Designing a minibinder for a bacterial DUF6265 protein

The target is a bacterial DUF6265 domain-containing protein, and the sequence used may be just one domain of it.

Target sequence: MSKFPTIGLSGVSPAELSWLSGNWLGQNGQDPVEEHWSPLRGNTLMGMFRWVKDGKVRFYELLAVEQDGESVFLRIKHFHPGLVGWEEKDRAHEFVLVQLKGQEAVFLELDKPNARWTVYRLEGRDRLVSYFTRENEPVTDTGMFEYTRQ

Starting binder, 91 residues: GITWRDRRRVRELLIKLHRAFKKAKREGKGELKKQYEKLIAELKKLGASEESLEKVKKAYKVLVASVPEGNEYAMADLWFVVMQVLDKLSQ

Computed backbone of the complex, before any changes:
Amino acid sequence: MSKFPTIGLSGVSPAELSWLSGNWLGQNGQDPVEEHWSPLRGNTLMGMFRWVKDGKVRFYELLAVEQDGESVFLRIKHFHPGLVGWEEKDRAHEFVLVQLKGQEAVFLELDKPNARWTVYRLEGRDRLVSYFTRENEPVTDTGMFEYTRQ
Amino acid sequence: GITWRDRRRVRELLIKLHRAFKKAKREGKGELKKQYEKLIAELKKLGASEESLEKVKKAYKVLVASVPEGNEYAMADLWFVVMQVLDKLSQ
């Protein structure tokens, strides 16, 4: 039995992830990390991620939670400083929403042989947890981000 | 110190290195090594210390080990290390 579902949910919308909206600050080790998510508009939530190390940017992400057909997707592009993209111009990392329970959303990575789930969970009003995991990996502090609403 | 044109030239080498990394699983590591050697040669030409070059080499070894998984965070780390070397040379 899989750790999380593997089939995209139908009949859901980005509005159901509106709890993600806000300004989120955390740390990974000694490094500040942050995510900022827009209010719902155009049936999307738009986000950014920044990782700072030793006072300088390590990398950015641009993220979107958006409706596409009957399913909701998380799409991500990564950038070096100077906005030098990691992905090809016409490609993004894509995940489909496979589980939504209260304030927990689970997305499955598409088009990869060893796909990950990316999980966002809001605990209470002000603590956001974000992590990824694979079927045969324990969920640990590695790859986990813990944020406080600002 | 080094100029903004020097920094741009290194950035172009880093872009080529990243592209070679993305292709290495499918096409082999030859182009990745070639681009790395060009990067090291440029950093030496700009006056990078042996200590700085060793840090870059260490990050490169991790990048090479990451080829089977395509872990682009290793590329981000190499990029970061090279930018630190350039900042030191700009002082």
């Amino acid at each position: 039995m899989s750790k999380f579902p593997t089939i995209g949910l139908s009949g859901v919308s980005p509005a159901e992830l509106s709890w993600l909206s806000g300004n989120w600050l955390g740390q990974n080790g000694q490094d500040p990390v942050e995510e900022h998510w827009s209010p719902l508009r155009g049936n999307t939530l738009m986000g950014m991620f920044r990782w700072v190390k030793d006072g300088k940017v390590r990398f950015y992400e641009l993220l979107a939670v958006e409706q596409d057909g009957e399913s909701v997707f998380l799409r991500i592009k990564h950038f070096h400083p100077g906005l030098v993209g990691w992905e090809e111009k016409d490609r993004a990392h894509e995940f489909v929403l496979v589980q939504l329970k209260g304030q927990e959303a689970v997305f499955l990575e598409l088009d990869k042989p060893n796909a990950r789930w990316t999980v966002y969970r809001l605990e209470g009003r002000d603590r956001l947890v974000s992590y990824f995991t694979r079927e045969n990996e324990p969920v640990t502090d590695t790859g986990m981000f813990e944020y406080t609403r600002q | 110190g080094i100029t903004w044109r020097d920094r741009r030239r290194v950035r172009e080498l880093l872009i080529k290195l990243h592209r070679a990394f993305k292709k290495a699983k499918r096409e082999g590591k030859g182009e990745l090594k070639k681009q790395y050697e060009k990067l090291i040669a440029e950093l030496k030409k700009l006056g990078a210390s042996e200590e700085s070059l060793e840090k870059v080499k260490k990050a490169y070894k991790v990048l090479v080990a990451s080829v089977p998984e395509g872990n682009e965070y290793a590329m981000a780390d190499l990029w970061f290390v090279v930018m630190q070397v350039l900042d030191k040379l700009s002082q």

The target's site combines a basic stretch (K53, K56 and R58, alongside acidic D54) with an aromatic and hydrophobic patch (F59, H80, V84 and W86), bordered by E87 and E88. The binder meets it with helices 1 and 4. Nothing here was measured: the structures and all effects on binding are a model's predictions. Each round makes one swap in the incumbent, the best design so far, and is judged against it.

Round 1. Q: Binder F80, in helix 4, rests against target K53, K56, V57 and R58. What does F80W do?
A: It is favored by the calculation and becomes the incumbent. W80 trades contact with target V57 for D54 and hydrogen-bonds to the K53 backbone. Tryptophan probably suits this spot because it offers both a broad ring and an NH donor.

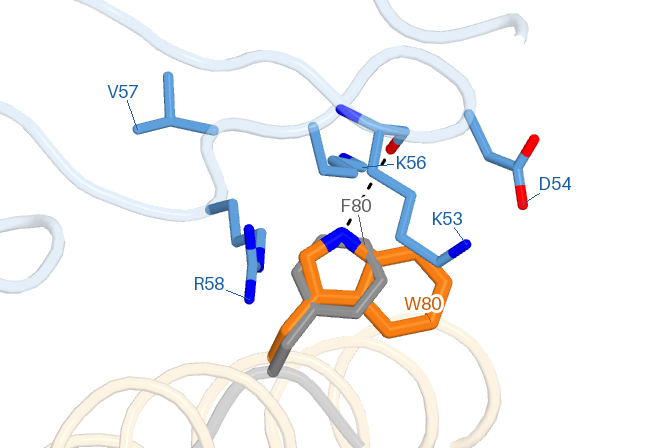
F80W beside target K53, D54, K56, V57 and R58, with the old side chain gray, the new one orange and target residues blue. Each close-up shows one of several predicted models, with close polar atoms joined by dashes; only those that persist from model to model count as bonds in the text.

Round 2. Q: Binder A76, in helix 4, lies against target W86. How does A76R fare?
A: It is predicted to be severely damaging and is dropped. R76 touches target F59 and W86 but brings positive charge close to R58. Binder Y73 loses target F59, and binder W80 loses its backbone bond to K53. Crowding, compounded by repulsion, is the likely cause.

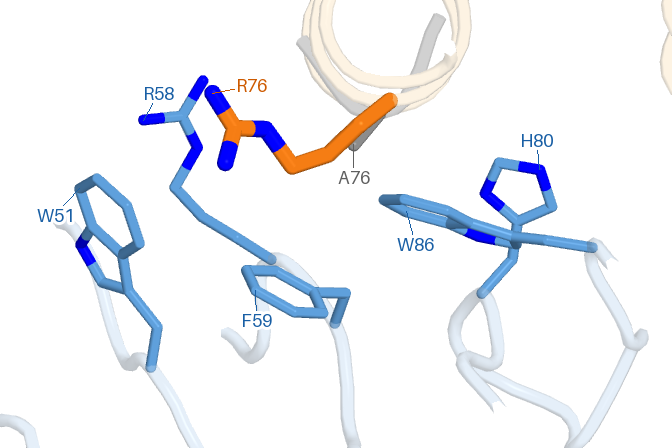
A76R with target R58, F59, H80 and W86.

Round 3. Q: Binder Q84, in helix 4, only grazes target K56. What follows from Q84R?
A: The swap is expected to enhance affinity and joins W80 in the incumbent. R84 forms a salt bridge with target D54 and lies along K56, which binder M83 now also touches. Arginine's length and charge seem well matched to this acidic loop residue.

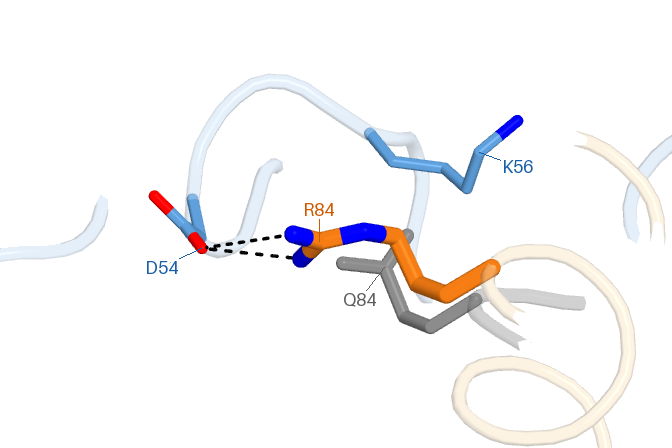
Q84R with target D54 and K56.

Round 4. Q: Binder K22, in helix 1, hydrogen-bonds to the backbone of target W86 and forms a salt bridge with E88. What about K22W?
A: It underperforms in silico, so lysine stays. W22 merely brushes target E88, and binder E72 ends up near the like charge of target E87. This acidic edge apparently needs a flexible cation more than a large ring.

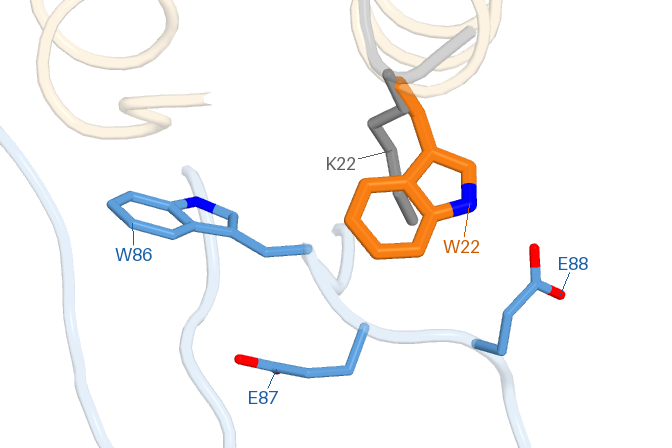
K22W with target W86, E87 and E88.

Round 5. Q: Binder M83, in helix 4, leans on target K56. How does M83I compare?
A: It is predicted to be tolerated, with no real gain, and is not kept. I83 makes no lasting contact with the target, which suggests that methionine's contact contributes little.

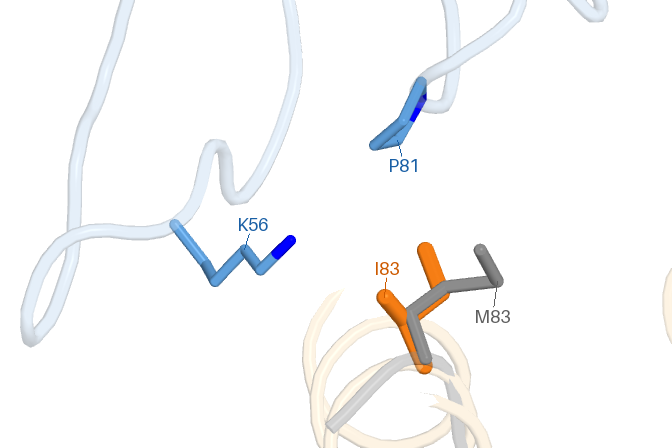
M83I with target K56 and P81.

Round 6. Q: Binder A76 sits against target W86. What happens with A76V?
A: The calculation disfavors it, and alanine remains. V76 touches target R58, F59 and W86, but binder Y73 loses its hold on W86. Even a small branched side chain may be enough to displace neighbors here.

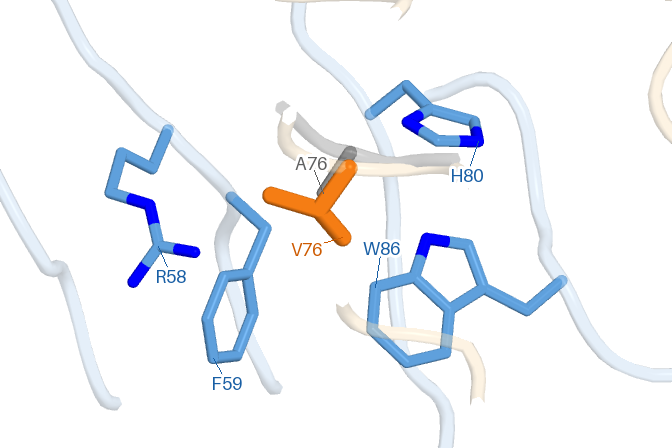
A76V with target R58, F59, H80 and W86.

Round 7. Q: Binder D87, late in helix 4, forms a salt bridge with target K56. What is the effect of D87P?
A: Affinity is expected to fall, and the swap is discarded. P87 has no stable target contact, and binder M83 and R84 both come off K56, although R84 gains a bond to the target D54 backbone. Losing the charge pair probably matters, and proline may also distort the helix.

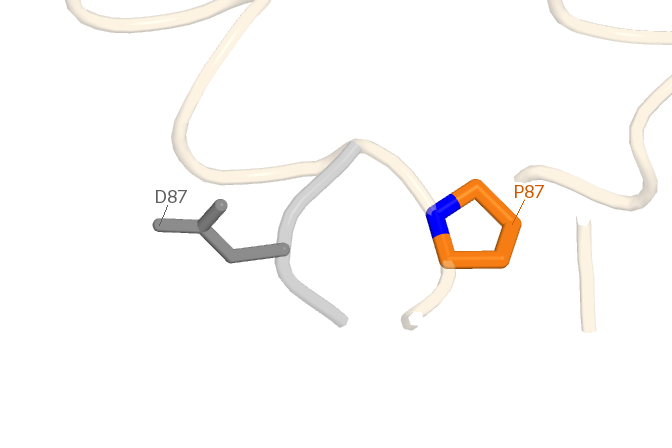
D87P, with the old binder laid onto the new pose and no target residue near enough to draw.

Round 8. Q: Binder A76 still contacts target W86. How does A76M do?
A: It underperforms the incumbent in silico and is set aside. M76 reaches target R58, F59 and W86, while binder W80 loses D54 and its bond to the K53 backbone. Arginine, valine and methionine each cost contacts elsewhere, pointing to a shortage of room.

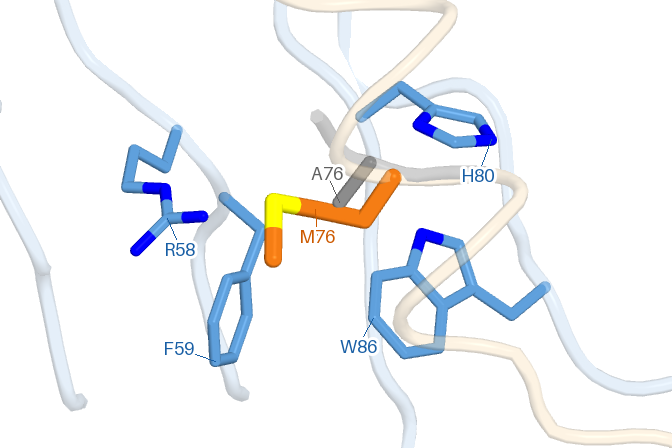
A76M with target R58, F59, H80 and W86.

Round 9. Q: Binder M75, in helix 4, hardly reaches target H80. What does M75H bring?
A: It is strongly disfavored by the calculation, so methionine stays. H75 presses against target H80 and hydrogen-bonds to it, so the contacts do not explain the result. Methionine may help support the binder's own fold.

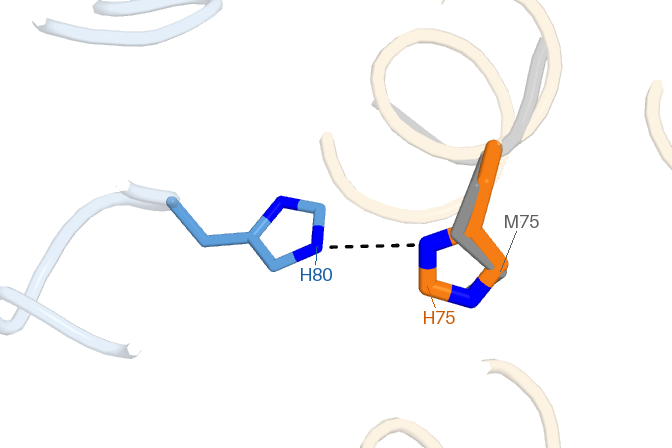
M75H with target H80.

Round 10. Q: Binder Y73, in helix 4, nestles against target F59 and W86. What comes of Y73D?
A: The swap is predicted to be damaging and is not adopted. D73 gains a salt bridge and a backbone hydrogen bond with target R58 but gives up both aromatic partners. Covering those rings appears to be worth more than the new polar links.

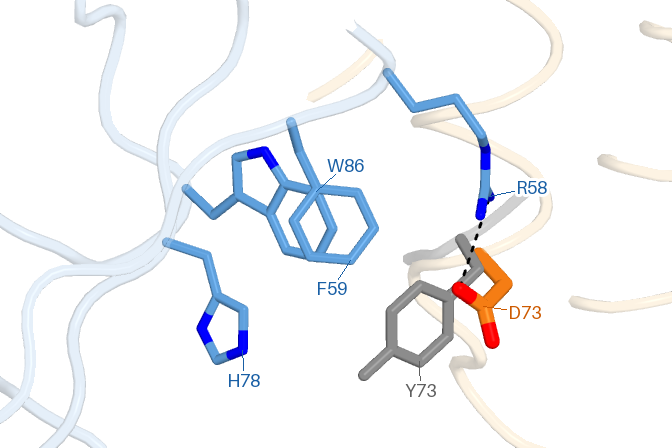
Y73D with target R58, F59, H78 and W86.

Round 11. Q: Binder M83 rests on target K56. How does M83D fare?
A: It outperforms in silico, and the incumbent now carries W80, D83 and R84. D83 still touches target K56, though without a salt bridge, so the contacts alone do not explain the gain. Negative charge near the basic stretch may help, which would fit the lack of benefit from isoleucine.

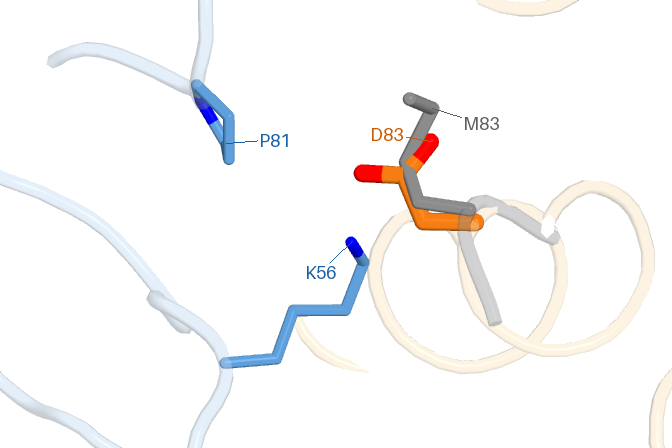
M83D with target K56 and P81.

Round 12. Q: Binder W80 now hydrogen-bonds to the backbone of target K53 and K56 and lies against K53, D54, K56 and R58. What does W80D do?
A: It is expected to reduce affinity sharply and is dropped. D80 scarcely reaches target K56. Binder D83 gains a salt bridge with that lysine and binder R84 bonds to the target K53 backbone, but these apparently cannot replace the ring's broad coverage.

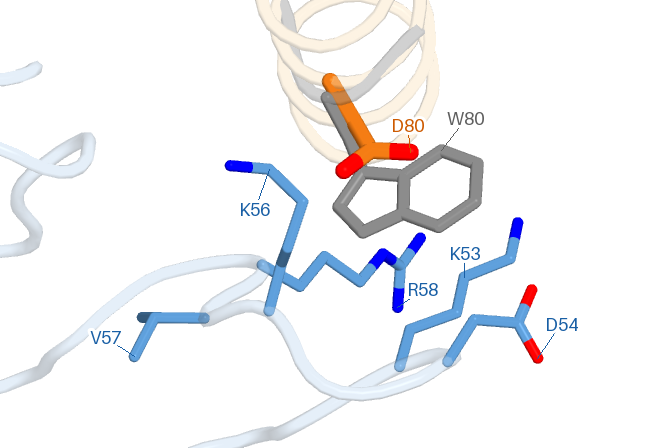
W80D with target K53, D54, K56, V57 and R58.

Round 13. Q: Binder E72, in helix 4, lies against target W86. What is the result of E72I?
A: The calculation disfavors it, and glutamate is retained. I72 still touches target W86, but binder W80 loses its contact and backbone bond with target K56. A slight shift in the pose may be responsible, though the local contacts do not show why.

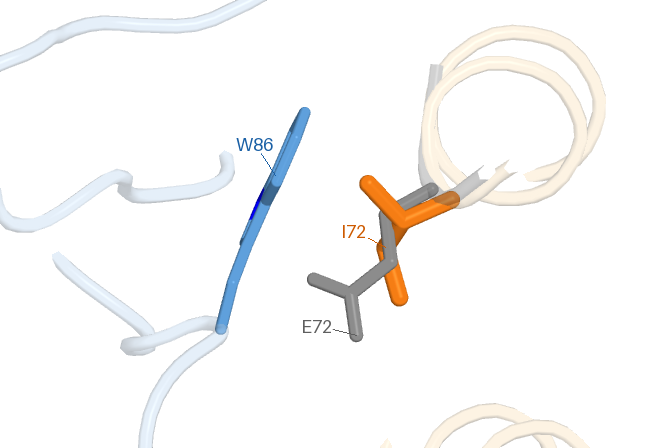
E72I with target W86.

Round 14. Q: Binder W80 spans target K53, D54, K56 and R58, bonding to the K53 and K56 backbone. How does W80Q compare?
A: It is predicted to be damaging, so tryptophan stays. Q80 keeps both backbone bonds but lies only against target K56. Binder D77 gains a salt bridge with target K53, and binder Y73 leaves target W86 for W51 and R58. Given the results for phenylalanine and aspartate, this position seems to need ring surface and hydrogen bonding together.

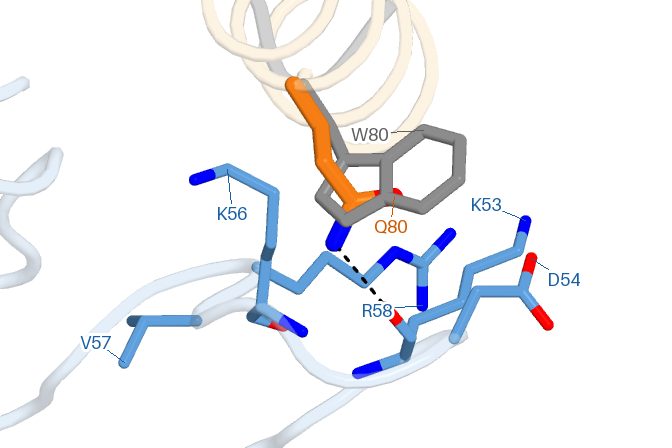
W80Q with target K53, D54, K56, V57 and R58.

Round 15. Q: Binder I15, in helix 1, sits against target V84. What does I15M change?
A: It is predicted to be roughly neutral, and the incumbent stands. M15 touches the same valine, so either hydrophobic side chain seems adequate.

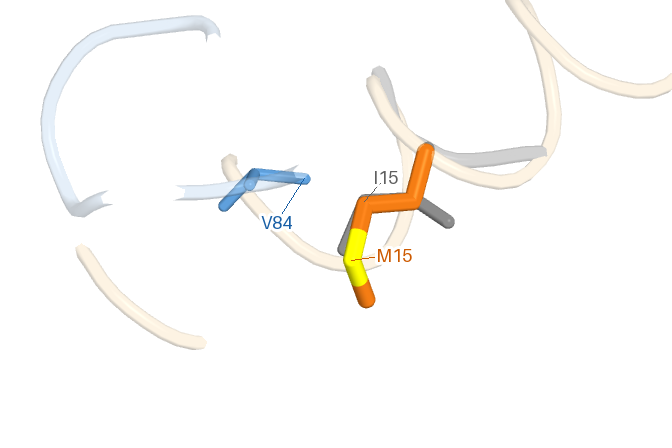
I15M with target V84.

The best design overall is the one from round 11, combining F80W, M83D and Q84R. The calculation favors it greatly over the start, and its predicted interface is confident.

Final binder: GITWRDRRRVRELLIKLHRAFKKAKREGKGELKKQYEKLIAELKKLGASEESLEKVKKAYKVLVASVPEGNEYAMADLWWVVDRVLDKLSQ

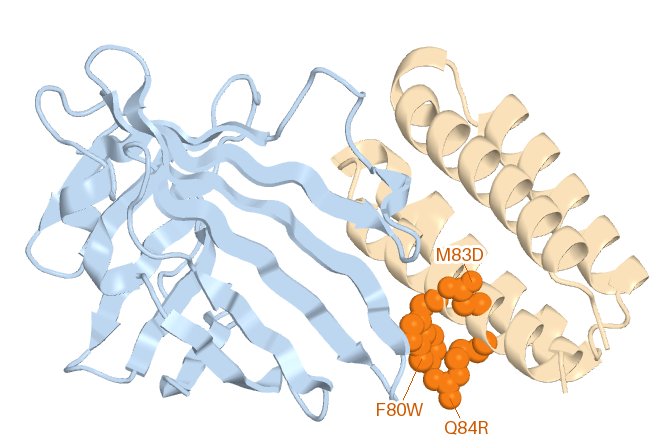
The whole final complex, with the target pale blue, the binder pale orange and side chains that differ from the start as orange spheres.

What does this target want from a binder? Along its basic stretch, the predictions favor tryptophan at binder position 80, for coverage and backbone hydrogen bonds, with aspartates at 83 and 87 beside target K56. They favor arginine at 84, which in the final model touches target K56 and bonds to the D54 backbone.

At the target's aromatic patch, they favor binder Y73 against F59 and W86, a small alanine at 76, glutamate at 72 and a hydrophobic residue at 15. Binder K22 suits the acidic edge at target E88. Binder H18 and W79, both on target H80, and binder D77, paired with target R58, also form part of the interface but were never varied.

The predictions argue against enlarging binder position 76, especially with a positive charge, against histidine at 75 or proline at 87, and against trading the rings at 73 and 80 for smaller polar groups, even when those make attractive bonds.